Redesigning a nanobody against a bacterial DUF1893 protein

The target is a DUF1893 domain-containing protein from bacteria; DUF stands for "domain of unknown function". The chain shown may be one domain of it.

Target sequence: MDHLQEAVRKLSETDATFVAVNNDRIIESHERGIAPILTLLLTEPEALRGASVADKVIGKAAALLLIYAGVDHLHAKTISEHAVSVLSEHPVSYSFGQKVPFIVNRKGDGICPMEKQVLNITDPKKAFEILRVGMEL

The binder is a nanobody, a single antibody domain that grips mainly through three loops, CDR1 to CDR3. Residues are numbered sequentially along each chain.

Starting nanobody: QVQLQESGGGLVQAGGSLRLSCAASGSISSIIAMGWYRQAPGKQRELVAVIARGWTEYADSVKGRFTISRDNAKNTVYLQMDSLRPEDTAVYYCNAWSSPDDPAQYWGQGTQVTVSS

The predicted pose of the binder on its target:
Amino acid sequence: MDHLQEAVRKLSETDATFVAVNNDRIIESHERGIAPILTLLLTEPEALRGASVADKVIGKAAALLLIYAGVDHLHAKTISEHAVSVLSEHPVSYSFGQKVPFIVNRKGDGICPMEKQVLNITDPKKAFEILRVGMEL
Amino acid sequence: QVQLQESGGGLVQAGGSLRLSCAASGSISSIIAMGWYRQAPGKQRELVAVIARGWTEYADSVKGRFTISRDNAKNTVYLQMDSLRPEDTAVYYCNAWSSPDDPAQYWGQGTQVTVSS
């Protein structure tokens, strides 16, 4: 079973929101949003390099962080149009269950604040620098 | 269930204008966003514009020419299309979606817009 198929299987069979698989490691998280990705980038910067990732929801912020982390393959249960736009400009392979116009905020009535911060950003490194500031507080 | 009914399509000369309407009915209280997609013959369906509370967005190809708006009292979304070009020719579909945790998407039947030179 390839790493992406394993990540997707774990995501569907457990309560995890994020699963990453590489050669000798499976990383699961139940936290929402971009927190699993940011935490790994801040504490284990190389953990996601070359990994296969399955995530329940991938917006532009998550996509840019995963590109910055060096992920090779990803699958999203739900992906945003903004995420597809940036992923299509990079060599990462991706698939999804459904595509939505944008990622909503927690209240369900507008765009997610993390998505707003990166709407005009195309450089993954710049996205990481901006998003890490909000996370470190 | 949500039903979407588009209207306002038709034939228009290049440089002209059209206003599309999309009326939502049924179980509409869970709808968080509405928008317009379009599909030209032989092309994939593409996002044109989307509106939600405090948020609007447009495809780059229509920015400055198209305006999306919503009348909450009528549960109707409008797409004002100005400075129309032959490449805007497509079937325009209204789209609505609900619930951020497990989104349901609804589609209208489409309305034809044809822009002649």

The site centers on a greasy stretch of the target, Val100 to Val104, where a strand runs into a loop. Around it lie Gln98 and Lys99 on the strand, Asp109 and Ile111 in a nearby loop, and Glu81 and His82 on a helix. In the starting model, the nanobody's CDR2 and CDR3 covered most of this surface. Structures and outcomes alike are computed, not measured: they are a model's predictions of binding, judged from its own view of the interface. Each variant was compared with the template, the best design so far.

1. The first variant combined four changes: Ala52 to Leu, Arg53 to Asn and Thr56 to Ile in CDR2, and Trp97 to Phe in CDR3. Of the template and this variant, the better predicted binder was the variant, by a wide margin, and it became the new template. Ala52 had touched only the target's Phe102; Leu52 also reached Val104, Asp109 and Gly110. Arg53 gave up a salt bridge with Asp109, while Asn53 hydrogen-bonded to that residue's backbone. Residue 56 had no steady contact either way, and Phe97 kept Pro101 and Val104 but lost Val100 and Phe102. The larger greasy side chain at 52 may have helped, but the four changes came together.

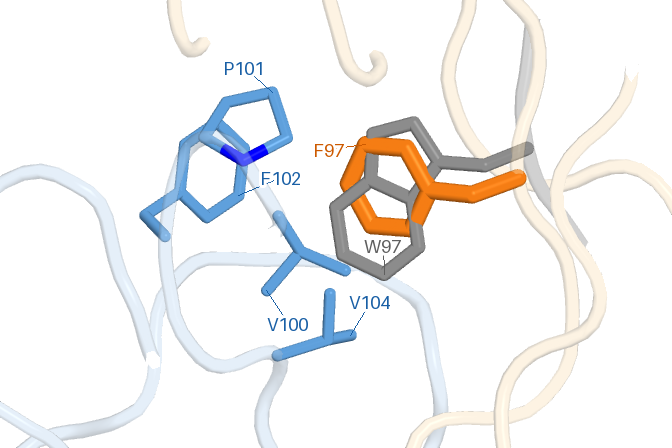
Trp97 to Phe, with the old side chain in gray, the new one in orange and the target's Val100, Pro101, Phe102 and Val104 in blue. In every panel, a dashed line is a polar contact in that particular model; some don't hold up in repeat predictions, and the text doesn't count them.

2. Next came Pro103 to Ser, in CDR3. With this change made, the nanobody was predicted to bind the target far worse, so the template stayed. Pro103 had rested against the target's Thr78, and its backbone had hydrogen-bonded to Gln98. Ser103 could not be placed with confidence. Proline stiffens its own stretch of backbone and serine does not, which may matter here.

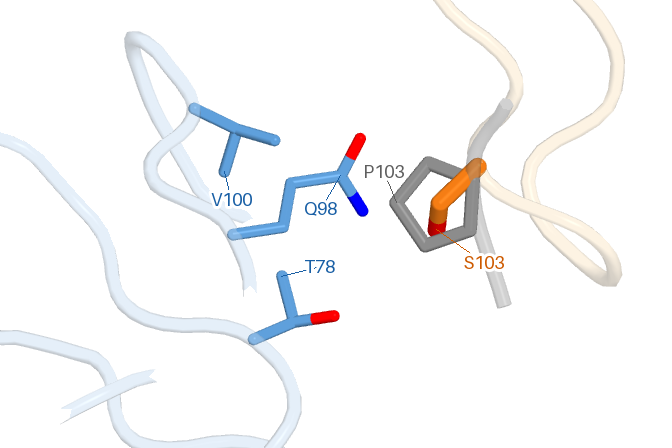
Pro103 to Ser, shown with the target's Thr78, Gln98 and Val100.

3. The same position was then changed from Pro103 to Leu. With leucine in place, predicted binding was far weaker than for the template, which was kept. Yet Leu103 held both of proline's contacts, with Thr78 and Gln98. Elsewhere, Pro100 lost the target's Arg106 and Asp102 lost its salt bridge with Lys77. The preserved contacts do not account for so large a drop; lost stiffness is again a possible reason.

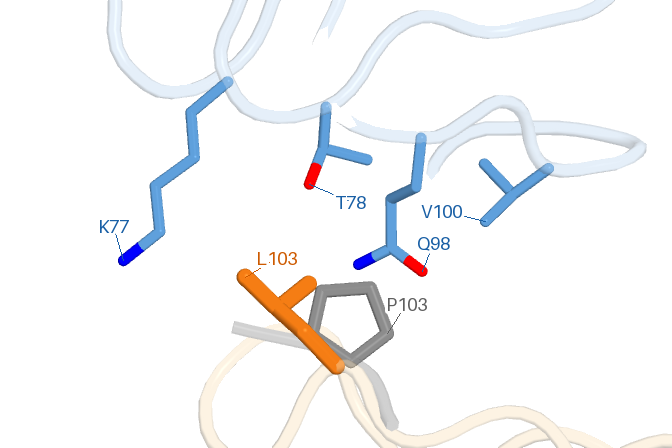
Pro103 to Leu, shown with the target's Lys77, Thr78, Gln98 and Val100.

4. Another CDR3 proline was changed, Pro100 to Leu. With it, computed binding came out far weaker than for the template, which stood. Pro100 had lain against the target's Val104 and Arg106, whereas Leu100 made no steady contact. Contacts from Leu47, Leu52 and Glu57 to the target's loop were lost too. Leucine is also greasy, so the problem may be its greater flexibility.

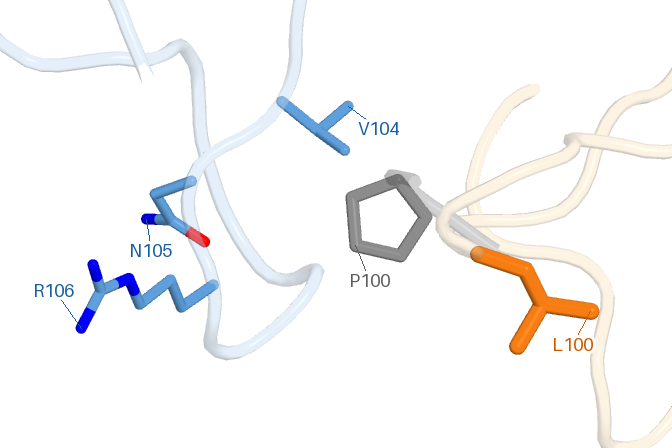
Pro100 to Leu, shown with the target's Val104, Asn105 and Arg106.

5. Gln105 to Trp came next, near the end of CDR3. Of the template and this variant, the better predicted binder was the template, by far, and it remained in use. Gln105 had hydrogen-bonded to the target's Gln98 and to the backbone of Lys99. Trp105 had no reliable placement. Tryptophan is much bulkier and lacks glutamine's amide group, so it probably could not replace that pairing.

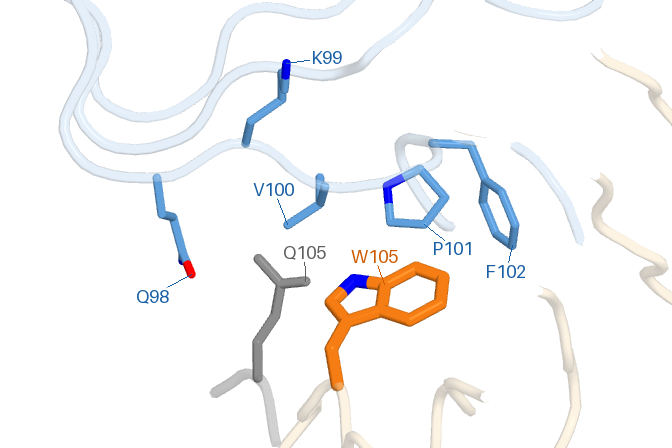
Gln105 to Trp, shown with the target's Gln98, Lys99, Val100, Pro101 and Phe102.

6. In CDR2, Gly54 was changed to Asp. With this change made, the nanobody was predicted to bind better, and the variant became the new template. Neither Gly54 nor Asp54 had a steady contact with the target, and no other contact changed. The modelled contacts therefore leave the gain unexplained.

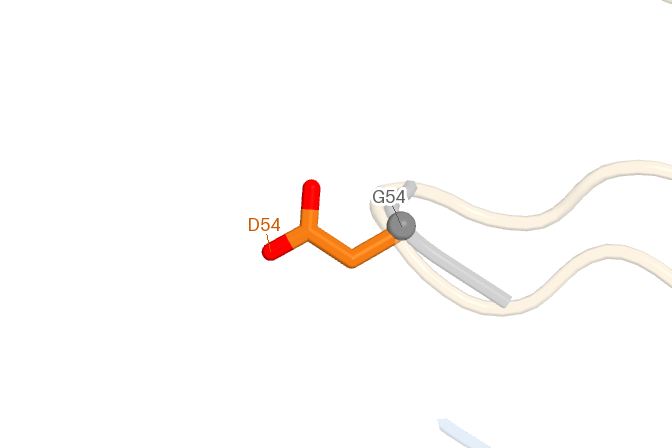
Gly54 to Asp, at a spot with no target residue close enough to be drawn.

7. Gln105 was changed again, this time to Asp. With aspartate in place, predicted binding was far weaker than for the template, which was retained. Gln105 still had its hydrogen bonds to Gln98 and the Lys99 backbone, and now touched Val100 as well. The model gave Asp105 no dependable position. Aspartate is shorter and charged, so it may be a poor stand-in for glutamine's neutral amide.

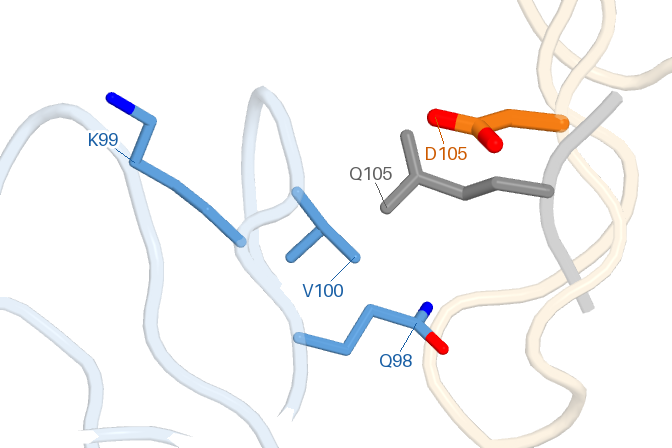
Gln105 to Asp, shown with the target's Gln98, Lys99 and Val100.

8. Pro100 was changed to Lys. With it, computed binding came out far weaker than for the template, which did not change. Pro100 had touched the target's Val104, Arg106 and Gly108; Lys100 held none of them steadily. The binder's Asp101 also lost its salt bridge with the target's Arg32, and Pro103 its backbone hydrogen bond to Gln98. Lysine, like leucine, lacks proline's rigid ring, which may have let the loop shift.

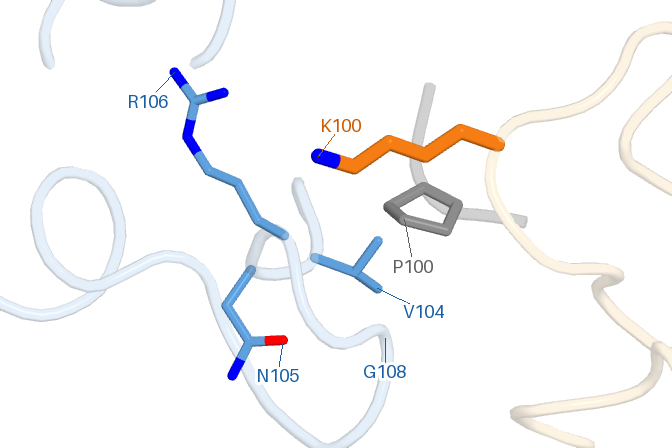
Pro100 to Lys, shown with the target's Val104, Asn105, Arg106 and Gly108.

9. At the start of CDR2, Val50 was changed to Leu. Of the template and this variant, the better predicted binder was the template, by a large margin, so it was kept. Val50 had sat against the target's Pro101 and Phe102, while Leu50 could not be positioned with any certainty. Both are greasy, so the extra size of leucine may be what this spot cannot take.

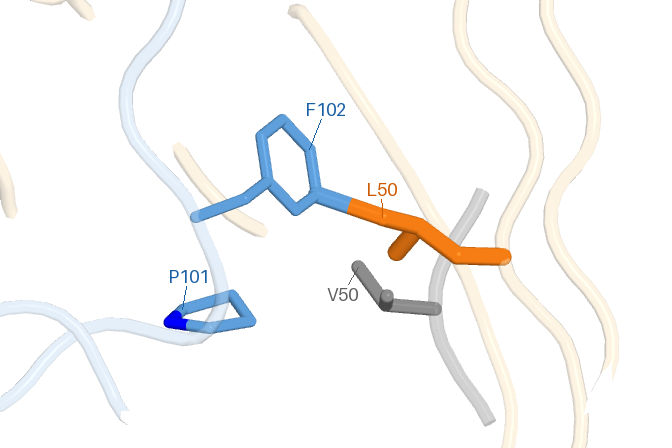
Val50 to Leu, shown with the target's Pro101 and Phe102.

10. Four changes then came together: Ile32 to Phe in CDR1, Glu57 to Thr in CDR2, and Phe97 to Ile and Asp102 to Glu in CDR3. With all four made, the nanobody was predicted to bind far worse, and the template stayed. Ile32 had touched the target's Val104, and Phe97 had covered Pro101 and Val104. Glu57 had hydrogen-bonded to His82 and touched Phe102, and Asp102 had paired with Lys77. None of the new side chains was placed confidently, and the blame cannot be divided among them.

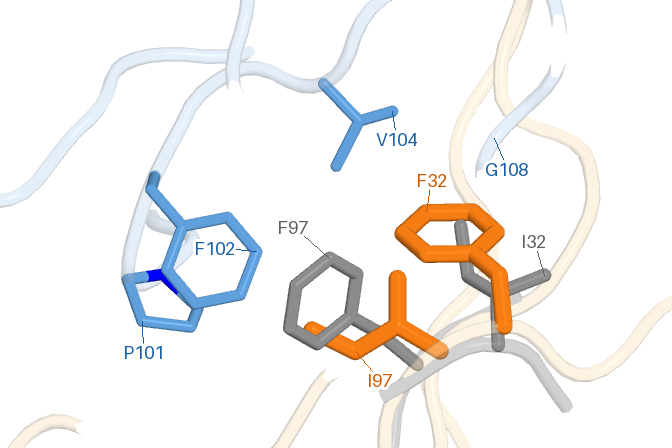
Ile32 to Phe and Phe97 to Ile, shown with the target's Pro101, Phe102, Val104 and Gly108.

11. Trp55 to Tyr followed, in CDR2. With tyrosine in place, predicted binding was about the same as for the template, which was kept. Trp55 had spread over the target's Phe102, Ile111, Lys116 and Leu119; Tyr55 held only Phe102 and Ile111. Tyrosine is still a large aromatic, which may be enough here.

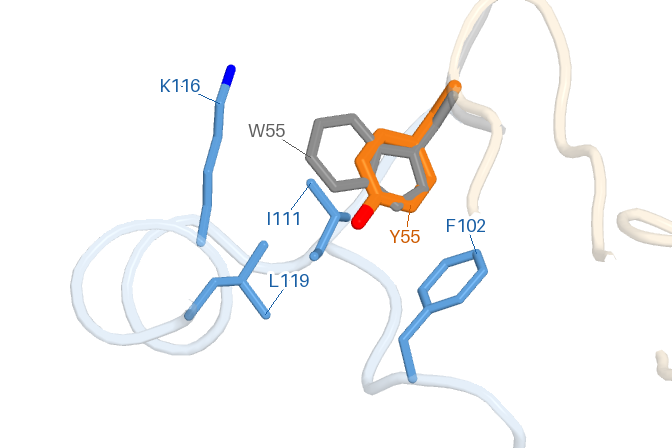
Trp55 to Tyr, shown with the target's Phe102, Ile111, Lys116 and Leu119.

12. Pro103 was changed to Arg. With it, computed binding came out far weaker than for the template, which held its place. The backbone hydrogen bond to Gln98 survived, but Asp101 and Asp102 lost their salt bridges with the target's Arg32 and Lys77. Arginine, like serine and leucine, lacks proline's stiffness, a reason that would fit all three.

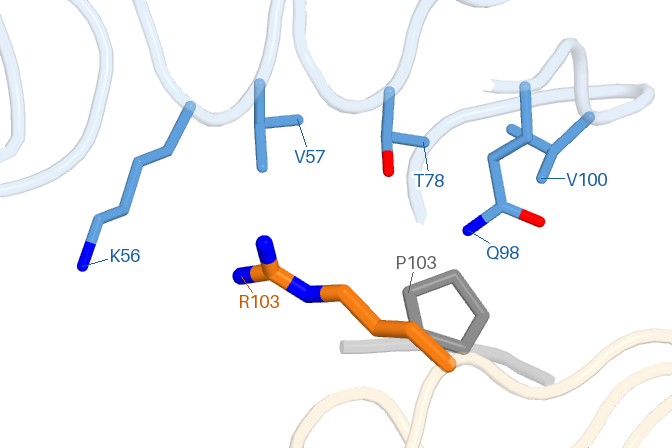
Pro103 to Arg, shown with the target's Lys56, Val57, Thr78, Gln98 and Val100.

13. In CDR2, Leu52 was changed to Tyr. Of the template and this variant, the better predicted binder was the template, by far, and it was carried on. Leu52 had nestled among the target's Phe102, Val104, Asp109 and Gly110, but Tyr52 had no trustworthy pose. Tyrosine is bulkier and carries a polar hydroxyl, which may suit this spot poorly.

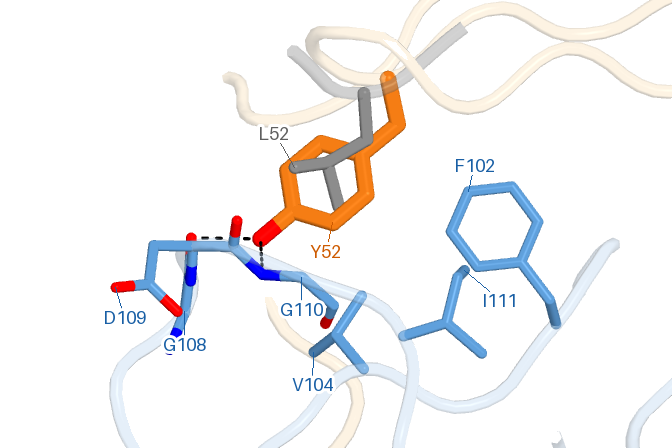
Leu52 to Tyr, shown with the target's Phe102, Val104, Gly108, Asp109, Gly110 and Ile111.

14. Asp102 to Glu was then made alone. With this change, the nanobody was predicted to bind about equally well, and the template was left as it was. Both side chains formed a salt bridge with the target's Lys77, and only Pro100's contact with Gly108 was lost. The two acids share a charge, which probably explains the tie.

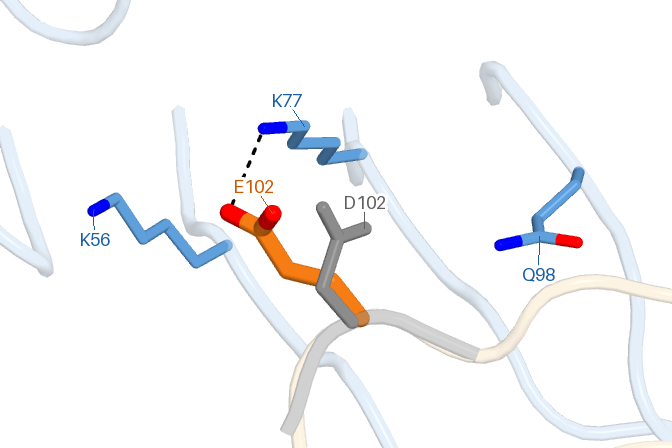
Asp102 to Glu, shown with the target's Lys56, Lys77 and Gln98.

15. Leu52 was changed to Arg. With arginine in place, predicted binding was far weaker than for the template, which was retained. Leucine's contacts with Phe102, Val104, Asp109 and Gly110 were not replaced by any confident arrangement. A long, charged side chain is likely a poor substitute for a compact greasy one beside Phe102 and Val104.

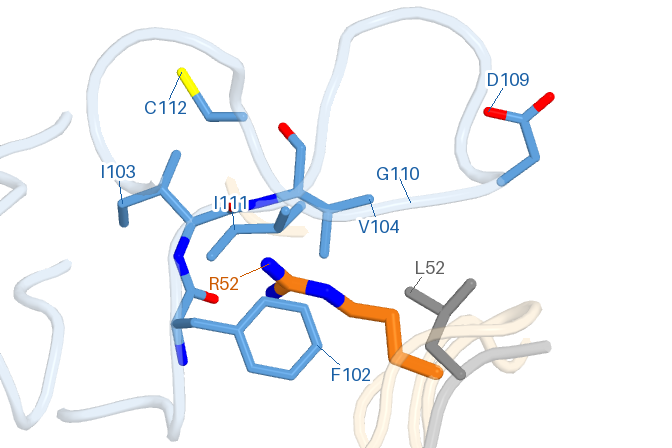
Leu52 to Arg, with the variant laid onto the earlier design's pose, shown with the target's Phe102, Ile103, Val104, Asp109, Gly110, Ile111 and Cys112.

16. Phe97 was changed to Trp, the residue the starting design had there. With it, computed binding came out about equal to the template, which was kept. Trp97 held Pro101 and Val104 and added Phe102, while Leu52 lost Gly110. Both side chains are large, greasy aromatics, so either may serve.

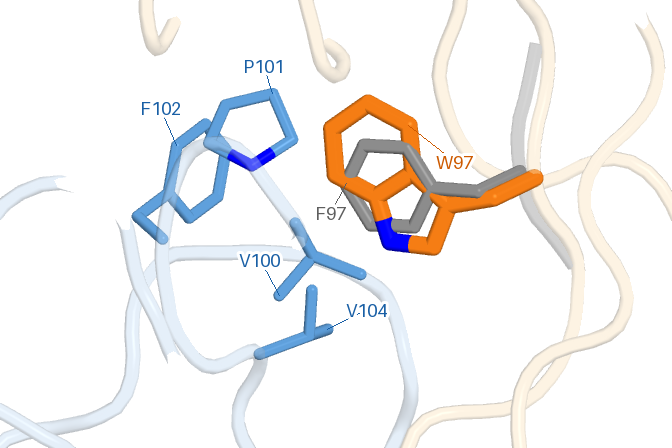
Phe97 to Trp, shown with the target's Val100, Pro101, Phe102 and Val104.

17. In CDR1, Ile32 was changed to Arg. Of the template and this variant, the better predicted binder was the variant, and it became the new template. Ile32 had touched only the target's Val104; Arg32 kept that contact and added Gly108. Phe97 gained Val100 and Phe102, though Pro100 lost Arg106 and Gly108, and Asp102 lost its salt bridge with Lys77. Arginine's greater length may explain its wider reach.

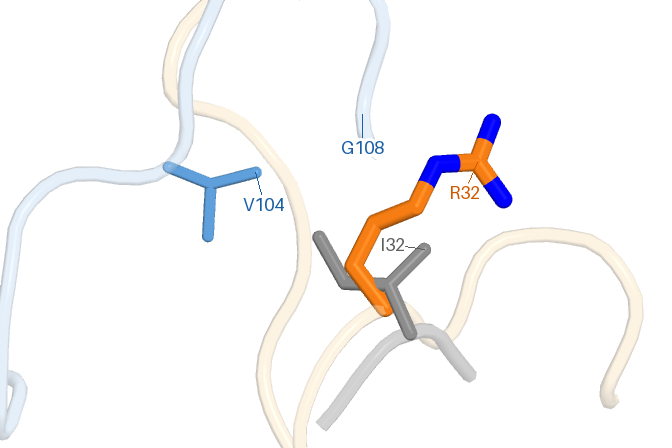
Ile32 to Arg in the binder, shown with the target's Val104 and Gly108.

That variant was the best design overall, predicted to bind far better than the start. It carries Arg32, Leu52, Asn53, Asp54, Ile56 and Phe97.

Final nanobody: QVQLQESGGGLVQAGGSLRLSCAASGSISSIRAMGWYRQAPGKQRELVAVILNDWIEYADSVKGRFTISRDNAKNTVYLQMDSLRPEDTAVYYCNAFSSPDDPAQYWGQGTQVTVSS

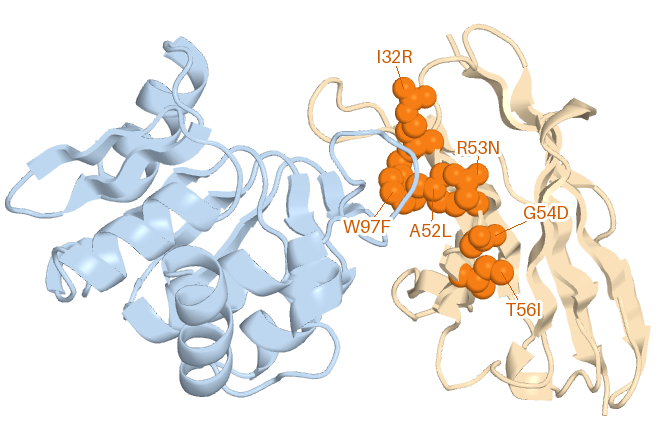
The whole final complex, with the target in pale blue, the binder in pale orange and the side chains that differ from the start as orange spheres.

What does this target want from a binder? The predictions favor a well-fitted greasy surface over Pro101, Phe102 and Val104. In CDR2, that means valine at 50, where leucine fared far worse, and leucine at 52, where tyrosine and arginine both did. Positions 55 and 97 favor a large aromatic: tryptophan and tyrosine were about equal at 55, as were phenylalanine and tryptophan at 97.

In CDR3, the predictions favor keeping proline at 100 and 103, since every replacement tried was far worse, even when contacts survived. Glutamine at 105 also looks hard to replace, probably because its neutral amide suits Gln98 and the Lys99 backbone. An acid at 102 can pair with Lys77, and aspartate and glutamate did equally well, but the best design lacks that salt bridge, so it does not seem essential.

Arginine at 32 is favored at the edge, beside Val104 and Gly108, and aspartate at 54 is favored for reasons the contacts do not show. Asn53 and Ile56 arrived in a group, so their own worth is unknown, and Glu57, which bonds to His82, was never tested alone. The main things to avoid are added bulk at 50, bulk or charge at 52, and the loss of either CDR3 proline or of Gln105.